Student: How does a binder grip a site where arginines crowd around exposed aromatic rings, with acidic residues scattered among them? That is the problem on Escherichia coli ParB.

The target sequence is ELRGEVVRIIDGDTIDVLVDKQPVRVRLVDIDAPEKRQAFGERARQALAGMVFRRHVLVDEKDTDRYGRTLGTVWVNMELASRPPQPRNVNAAMVHQGMAWAYRFHGRAADPEMLRLEQEARGKRVGLWSDPHAVEPWKWRRESNNRRDEG

The starting minibinder is MSESEMRRRIVELAAEAIRALARGDEGEARRYLAEAAELALRVAGSRDEESDALNEAYERVLAENPGFSEEVLSRAVYRLAELLREELRRLEQ

Here is the predicted structure of the unmutated complex.
């Protein structure tokens, strides 16, 4: 696990956490937020910032990708053992508030709990789900990449 | 080869690997995977783009091969994702 202050919000599912004076890029696992230039992307980024910016977080590491990002679950309020606020799973909160999709692999959610939370957000028409034309981020990325002939 | 061409080739190879796994031929799938992994190392990207390529390959195989059930293809894609991660780690050491 990693512990540190969030010093930068890149987009709705990526942050920098300062660990031992070194920034560690963290990708929130099992969720997929709208991209920075995608519709709703800035709102998703702001929602994440509101939960974690300049706060001390715990990152429960799942993996490291070959691009140097830590893939994990981000928790706030881990040092508050009593009454609200209780420990909060930020990945889950993003989905439950309609600020991110449950991450999908071949049409299936990677985490059943994230899917359940997404379905609740859809039913309540919060965030993304107030827009009937929301586009899955992975489809948006595919279309953006297909427009490029060279890197 | 351009990045766009490499990305398209990766999807094609992944689709062939999925078909091979759906038939139970892991050896054939690994041959396609080896080439896909080498191309993936040359293309700048992210873990999300790797998963996006597998998603696209899955959709292609599902559309083009009605003889495979979604359950069979889902298991094949999960297996391919495992094999891809192993191969990429191996090549980076």
């Amino acid at each position: 696990e990693l512990r540190g202050e969030v010093v930068r919000i890149i987009d709705g599912d990526t942050i920098d956490v300062l660990v031992d004076k070194q920034p560690v890029r963290v990708r929130l696992v099992d969720i997929d937020a709208p991209e920075k230039r995608q519709a709703f992307g800035e709102r998703a980024r702001q929602a994440l910032a509101g939960m974690v910016f300049r706060r001390h977080v715990l990152v429960d590491e799942k993996d490291t990708d070959r691009y140097g990002r830590t893939l994990g679950t981000v928790w706030v309020n881990m040092e508050l053992a009593s009454r609200p606020p209780q420990p909060r799973n930020v990945n889950a909160a993003m989905v439950h508030q309609g600020m991110a999709w449950a991450y999908r692999f071949h049409g299936r959610a990677a985490d059943p709990e994230m899917l359940r939370l997404e379905q609740e957000a859809r039913g309540k028409r919060v965030g993304l789900w107030s827009d009937p034309h929301a586009v899955e981020p992975w489809k948006w990325r595919r279309e953006s990449n297909n427009r490029r002939d060279e890197g | 080869m351009s990045e766009s061409e490499m990305r398209r080739r990766i999807v094609e190879l992944a689709a062939e690997a999925i078909r091979a796994l759906a038939r139970g031929d892991e050896g054939e799938a690994r041959r396609y995977l080896a080439e896909a992994a080498e191309l993936a190392l040359r293309v700048a990207g992210s873990r999300d783009e790797e998963s996006d390529a597998l998603n696209e390959a899955y959709e292609r195989v599902l559309a083009e091969n009605p003889g495979f059930s979604e359950e069979v293809l889902s298991r094949a894609v999960y297996r391919l994702a495992e094999l891809l991660r192993e191969e990429l780690r191996r090549l980076e050491q």

Tutor: It has to accommodate both charges and rings. All structures and binding changes here come from a computational model judging predicted interfaces, not from measurement. Each variant mutates the parent, the best binder so far.

Student: Binder Leu41 rests against target Arg66, while Ser46 grazes target Tyr67 and Arg69. With L41T/S46F, is binding tightened or loosened?

Tutor: Loosened, by the look of the prediction. No reliable pose emerges, so contacts cannot explain why.

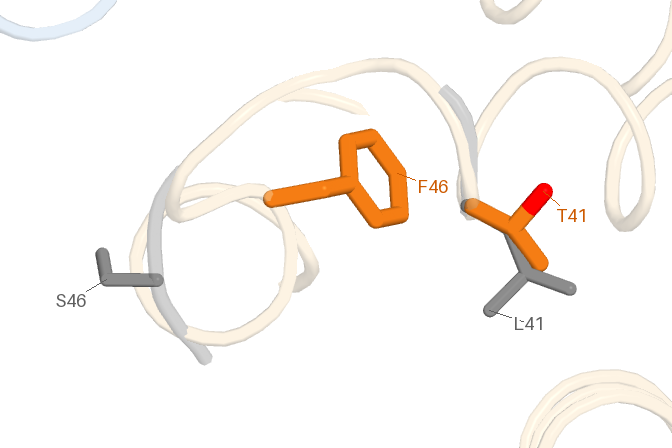
L41T/S46F, with the old binder overlaid on the new pose; close-ups show old side chains gray, new ones orange and any target residues blue. Only one of the repeated predictions is pictured each time, with dashes for its possible hydrogen bonds; the text counts only contacts that most of the models share.

Student: Binder Leu41 and Glu92 both touch target Arg66, Glu92 through a salt bridge. Would L41R/E92R be a step backward?

Tutor: Yes, predicted binding worsens. The pose is uncertain, but two added positive charges could repel Arg66.

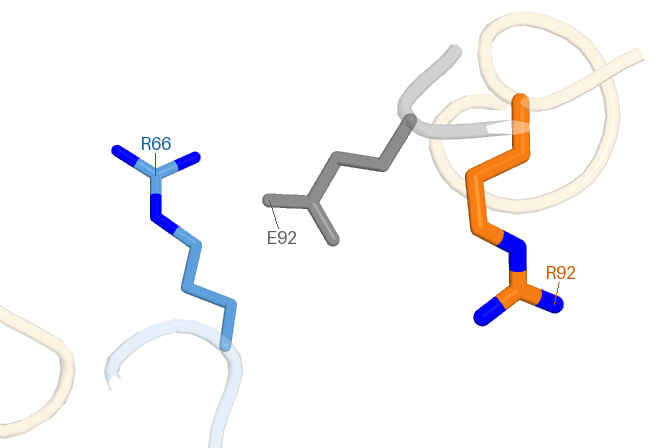
E92R beside target Arg66.

Student: Binder Asp48, on helix 3, forms salt bridges with target Arg27 and Arg69. Does D48W bring stronger binding than the parent's?

Tutor: No, modelled binding weakens. There is no dependable pose, though a bulky, neutral ring presumably cannot replace those charge pairs.

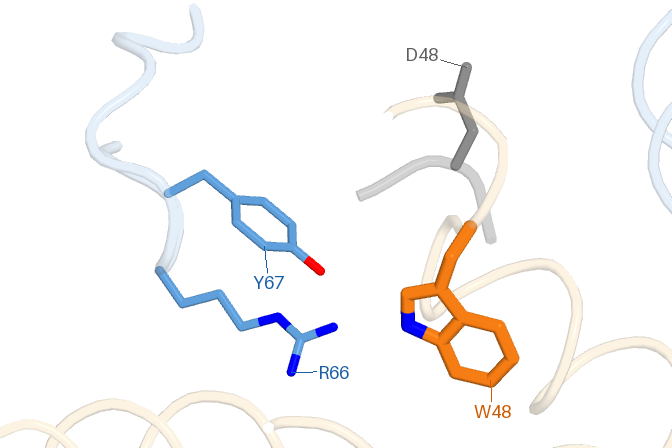
D48W with target Arg66 and Tyr67, the old binder overlaid on the new pose.

Student: Binder Ala40 brushes target Arg66, and Ser51 hydrogen-bonds to target Tyr103. Does A40W/S51V tighten or loosen binding?

Tutor: Seemingly neither, in the model. Trp40 hydrogen-bonds to target Tyr67, and Val51 lies against target Tyr103 and Phe105. Losing the serine's bond, and binder Glu50's bonds to target Arg66 and Tyr67, may offset those gains.

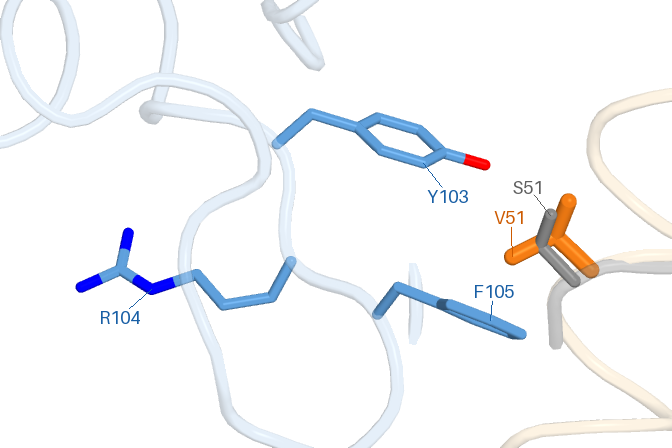
S51V with target Tyr103, Arg104 and Phe105.

Student: S51A/L91R removes that same hydroxyl and replaces a leucine with no lasting target contact. Is that a step backward?

Tutor: No, the prediction is more like standing still. The pose is unresolved, but the hydroxyl seems dispensable.

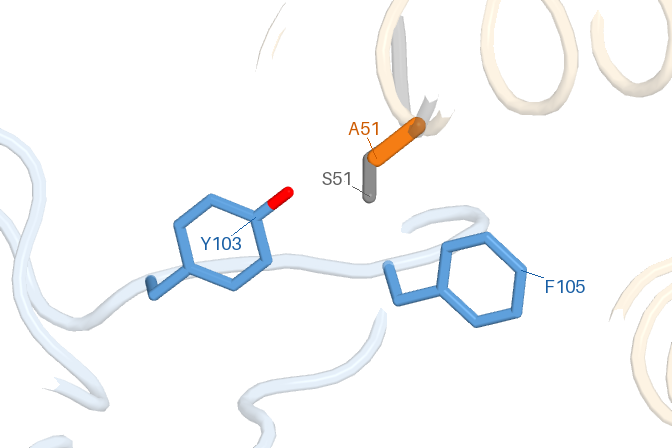
S51A with target Tyr103 and Phe105.

Student: Binder Glu49 hardly reaches target Asn145, whereas Glu50 bonds to target Arg66 and Tyr67. Does E49S/E50A strengthen binding?

Tutor: No, computed binding weakens. Losing Glu50's bonds or two negative charges could be responsible, but no trustworthy pose settles it.

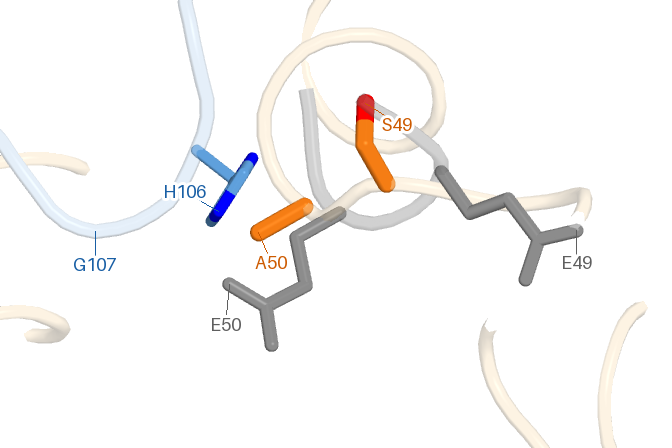
E49S/E50A with target His106 and Gly107, the old binder overlaid on the new pose.

Student: Ala44, in a binder loop, makes no consistent target contact. With A44F, is binding tightened or loosened?

Tutor: Tightened, the model suggests, and this becomes the parent. Phe44 settles against target Tyr67. Burying ring against ring apparently outweighs the lost salt bridges from binder Asp48 and Glu50 to target Arg69 and Arg66.

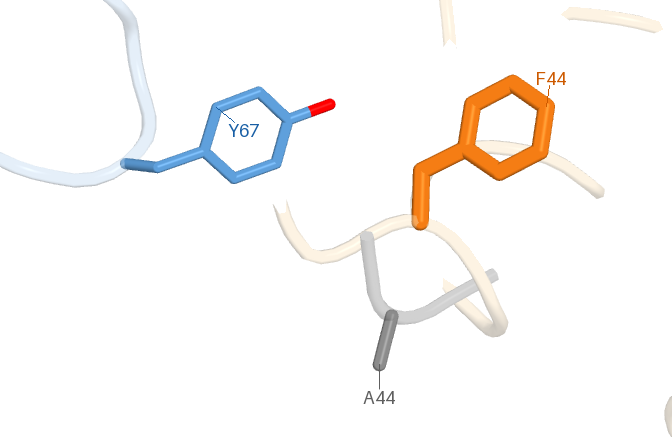
A44F beside target Tyr67.

Student: On binder helix 4, Tyr78 touches target Phe105 and His106, and Leu88 touches target Arg66. Would Y78Q/L88Y set the binder back?

Tutor: No, predicted binding stays about level. Gln78 keeps only His106, and Tyr88 still meets Arg66. Binder Phe44 loses target Tyr67, perhaps balanced by added packing on target Trp138.

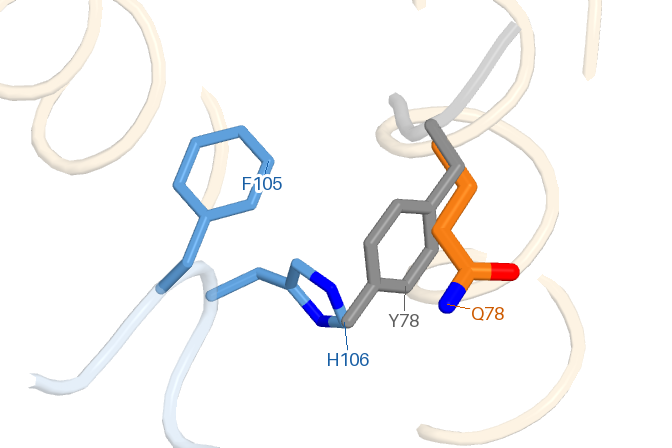
Y78Q with target Phe105 and His106.

Student: Binder Ser4 lies against target Asp149, and Glu50 still hydrogen-bonds to target Tyr67. Does S4A/E50A bring stronger binding?

Tutor: No, predicted binding weakens greatly, with no reliable pose. Suspicion falls on losing Glu50 again, though neither variant isolates it.

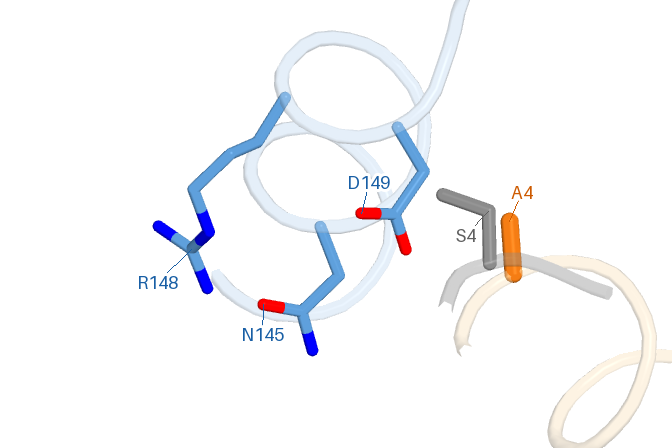
S4A with target Asn145, Arg148 and Asp149.

Student: Binder Glu12 has no regular target partner, while Ser51 contacts target Tyr103 and Phe105. Does E12D/S51D tighten or loosen binding?

Tutor: It tightens in the model, and both mutations carry forward. Asp51 keeps the hydrogen bond to Tyr103 and packs against both rings. A carboxylate may accept that bond more strongly and suit the basic surroundings. Asp12 finds no partner, but its contribution is not separated out.

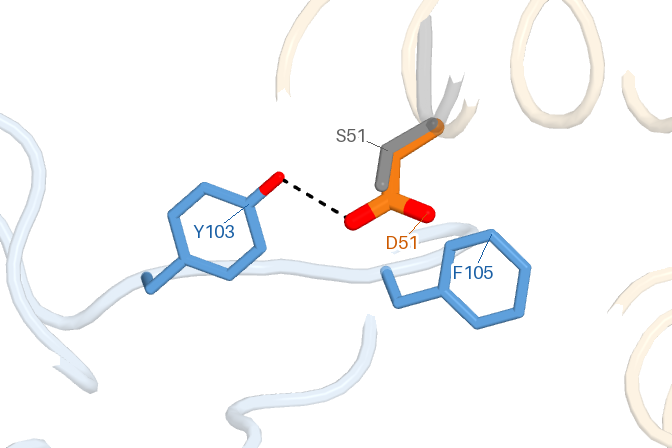
S51D with target Tyr103 and Phe105.

Student: Binder Val77 and Tyr78 both lean on target Phe105 and His106. Would V77I/Y78D be a step backward?

Tutor: No, a predicted step forward, and the new parent. Ile77 touches both rings, and Asp78 hydrogen-bonds to His106 as binder Ser74 lets go of it. Fuller nonpolar packing, the new bond or both may help.

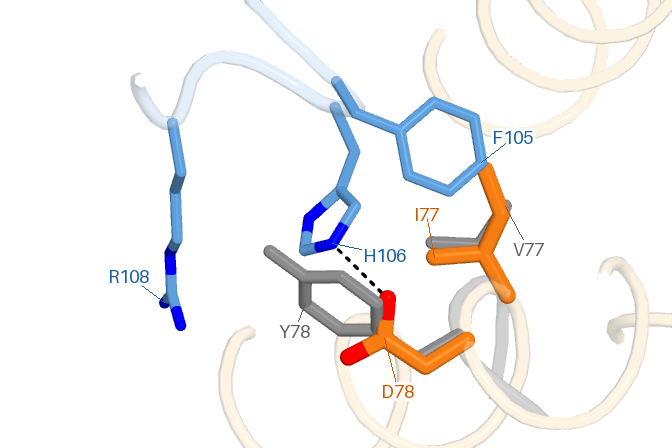
V77I/Y78D with target Phe105, His106 and Arg108.

Student: Binder Tyr58 rests on target His106, and Glu59 pairs with target Arg142. Does Y58N/E59D bind more strongly than the parent?

Tutor: No, computed binding weakens. Asp59 preserves the salt bridge, but Asn58 scarcely reaches His106, so lost aromatic packing is the likelier cause.

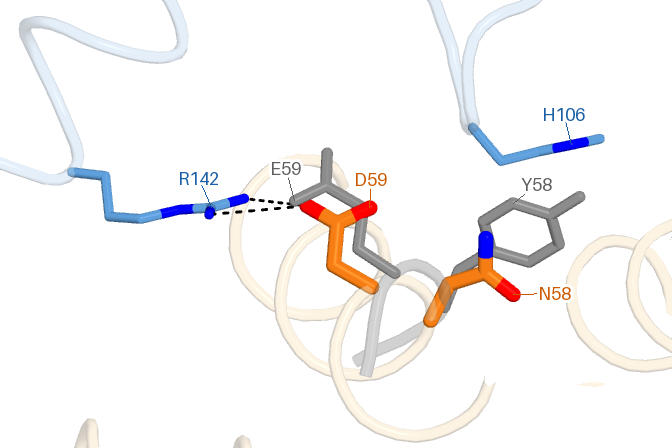
Y58N/E59D with target His106 and Arg142.

Student: Neither Asp12 nor Ala36 of the binder steadily touches the target. With D12S/A36V, is binding tightened or loosened?

Tutor: Seemingly neither, by prediction. The replacements also stay out of contact, although some packing shifts elsewhere.

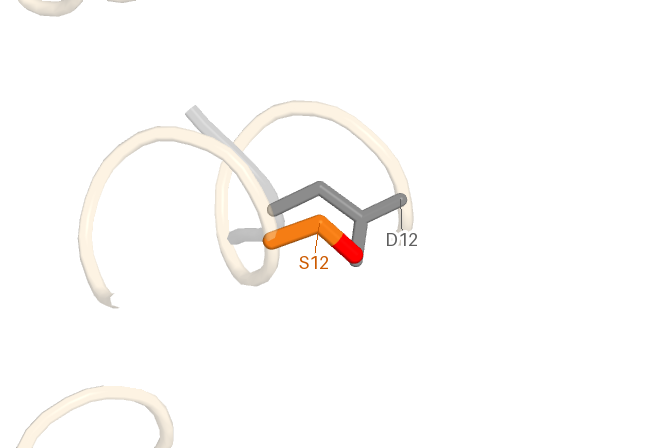
D12S, with no target residue near enough to draw.

Student: Binder Arg7 touches target Asn145 near target Arg148, and Ala81 sits against target Phe105. Would R7N/A81M be a step backward?

Tutor: Yes, modelled binding worsens sharply. Asn7 loses contact, while Met81 still meets Phe105. Its bulk may displace helix 4, since binder Ser74 and Asp78 lose hydrogen bonds to target Arg108 and His106, but either mutation could be responsible.

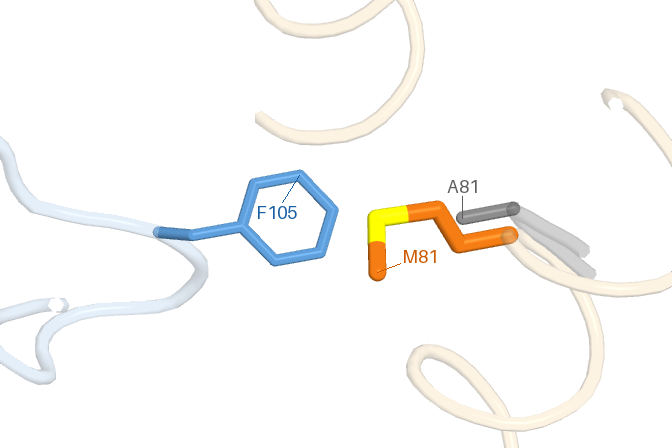
A81M beside target Phe105.

Student: Binder Glu3 has no stable contact, while Arg47 pairs with target Asp63 and touches target Asp65. Does E3D/R47H strengthen binding?

Tutor: No; predicted binding roughly matches the parent's. His47 gives up the salt bridge, while Asp3 reaches target Glu150 and Gly151, possibly compensating.

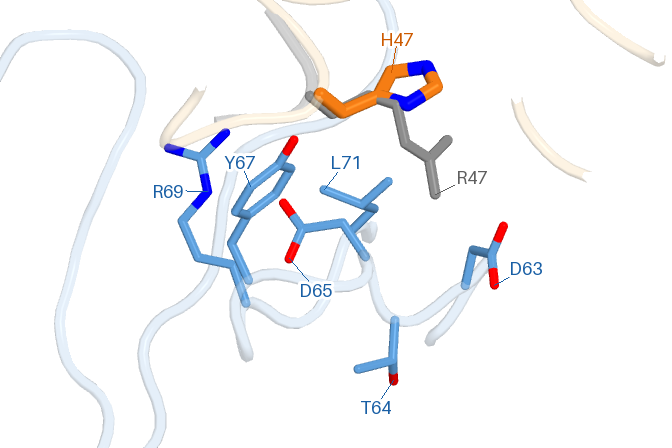
R47H with target Asp63, Asp65, Tyr67 and Arg69.

Student: Binder Phe44 meets target Tyr67, and Ala81 meets target Phe105. With F44I/A81V, is binding tightened or loosened?

Tutor: Loosened, according to the model. Ile44 only skims target Arg66 and Tyr67, while Val81 stays on Phe105. Lost ring packing or crowding at position 81 could explain it.

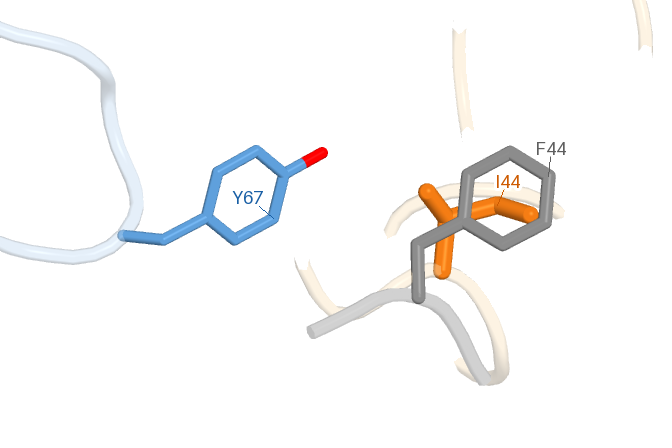
F44I beside target Tyr67.

Student: Binder Asp51 hydrogen-bonds to target Tyr103, and Asp52 pairs with target Arg141. Would D51I/D52Q set the binder back?

Tutor: Yes, predicted binding is far worse. Ile51 keeps the packing without the hydrogen bond, and Gln52 trades the salt bridge for hydrogen bonds. Nonpolar residues were tolerated in place of Ser51, so losing two neighboring charges seems a better explanation than losing that bond alone.

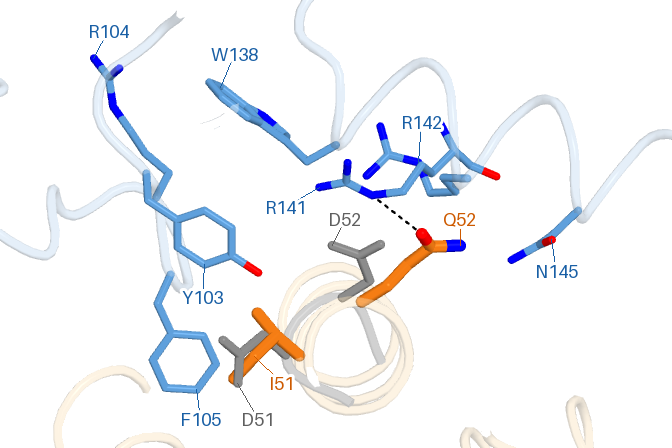
D51I/D52Q with target residues including Tyr103, Phe105, Trp138 and Arg141.

Student: Binder Arg7 contacts target Asn145, and Leu88 contacts target Arg66. Does R7L/L88W bring stronger binding?

Tutor: No, it is expected to weaken. Both replacements keep those partners, so the cost may be indirect: binder Arg8 and Ser74 lose their bonds to target Asp149 and Arg108.

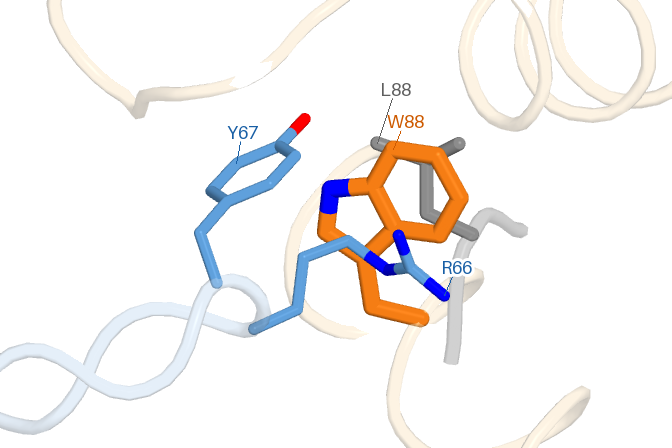
L88W with target Arg66 and Tyr67.

Student: Binder Ser4 touches target Asp149. With S4A alone, is binding tightened or loosened?

Tutor: Seemingly neither, as computed. Ala4 keeps the contact. That points toward E50A as the trouble in S4A/E50A, although the parent differs.

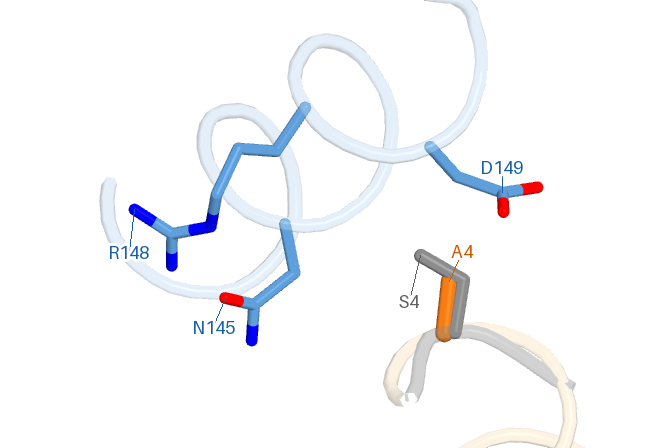
S4A with target Asn145, Arg148 and Asp149.

Student: Which design comes out best overall?

Tutor: The one carrying E12D/A44F/S51D/V77I/Y78D, predicted to bind far better than the start.

Its sequence is MSESEMRRRIVDLAAEAIRALARGDEGEARRYLAEAAELALRVFGSRDEEDDALNEAYERVLAENPGFSEEVLSRAIDRLAELLREELRRLEQ

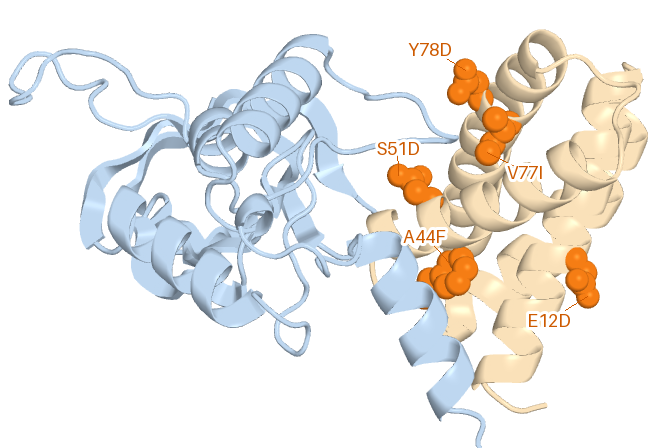
The final complex, with the target pale blue, the binder pale orange and side chains changed from the start as orange spheres.

Student: So what does this target want from a binder?

Tutor: The predictions favor an acidic helix 3. Binder Asp48 pairs with target Arg27 and Arg69, Asp52 with target Arg141, and Glu56 and Glu59 with target Arg142. Binder Glu50 and Asp51 hydrogen-bond to target Tyr67 and Tyr103.

They also favor covering the target's rings: an aromatic at binder position 44 for Tyr67, binder Tyr58 for His106, and binder Leu54, Ile77 and a small Ala81 around Phe105. Binder Asp78, favored together with Ile77, gives His106 a polar partner.

Binder positions 4, 12 and 47 look more forgiving. The predictions argue against stripping acids from helix 3, placing positive charges beside target Arg66, removing the binder's rings at 44 or 58, or enlarging its Ala81, though most of those warnings rest on paired mutations.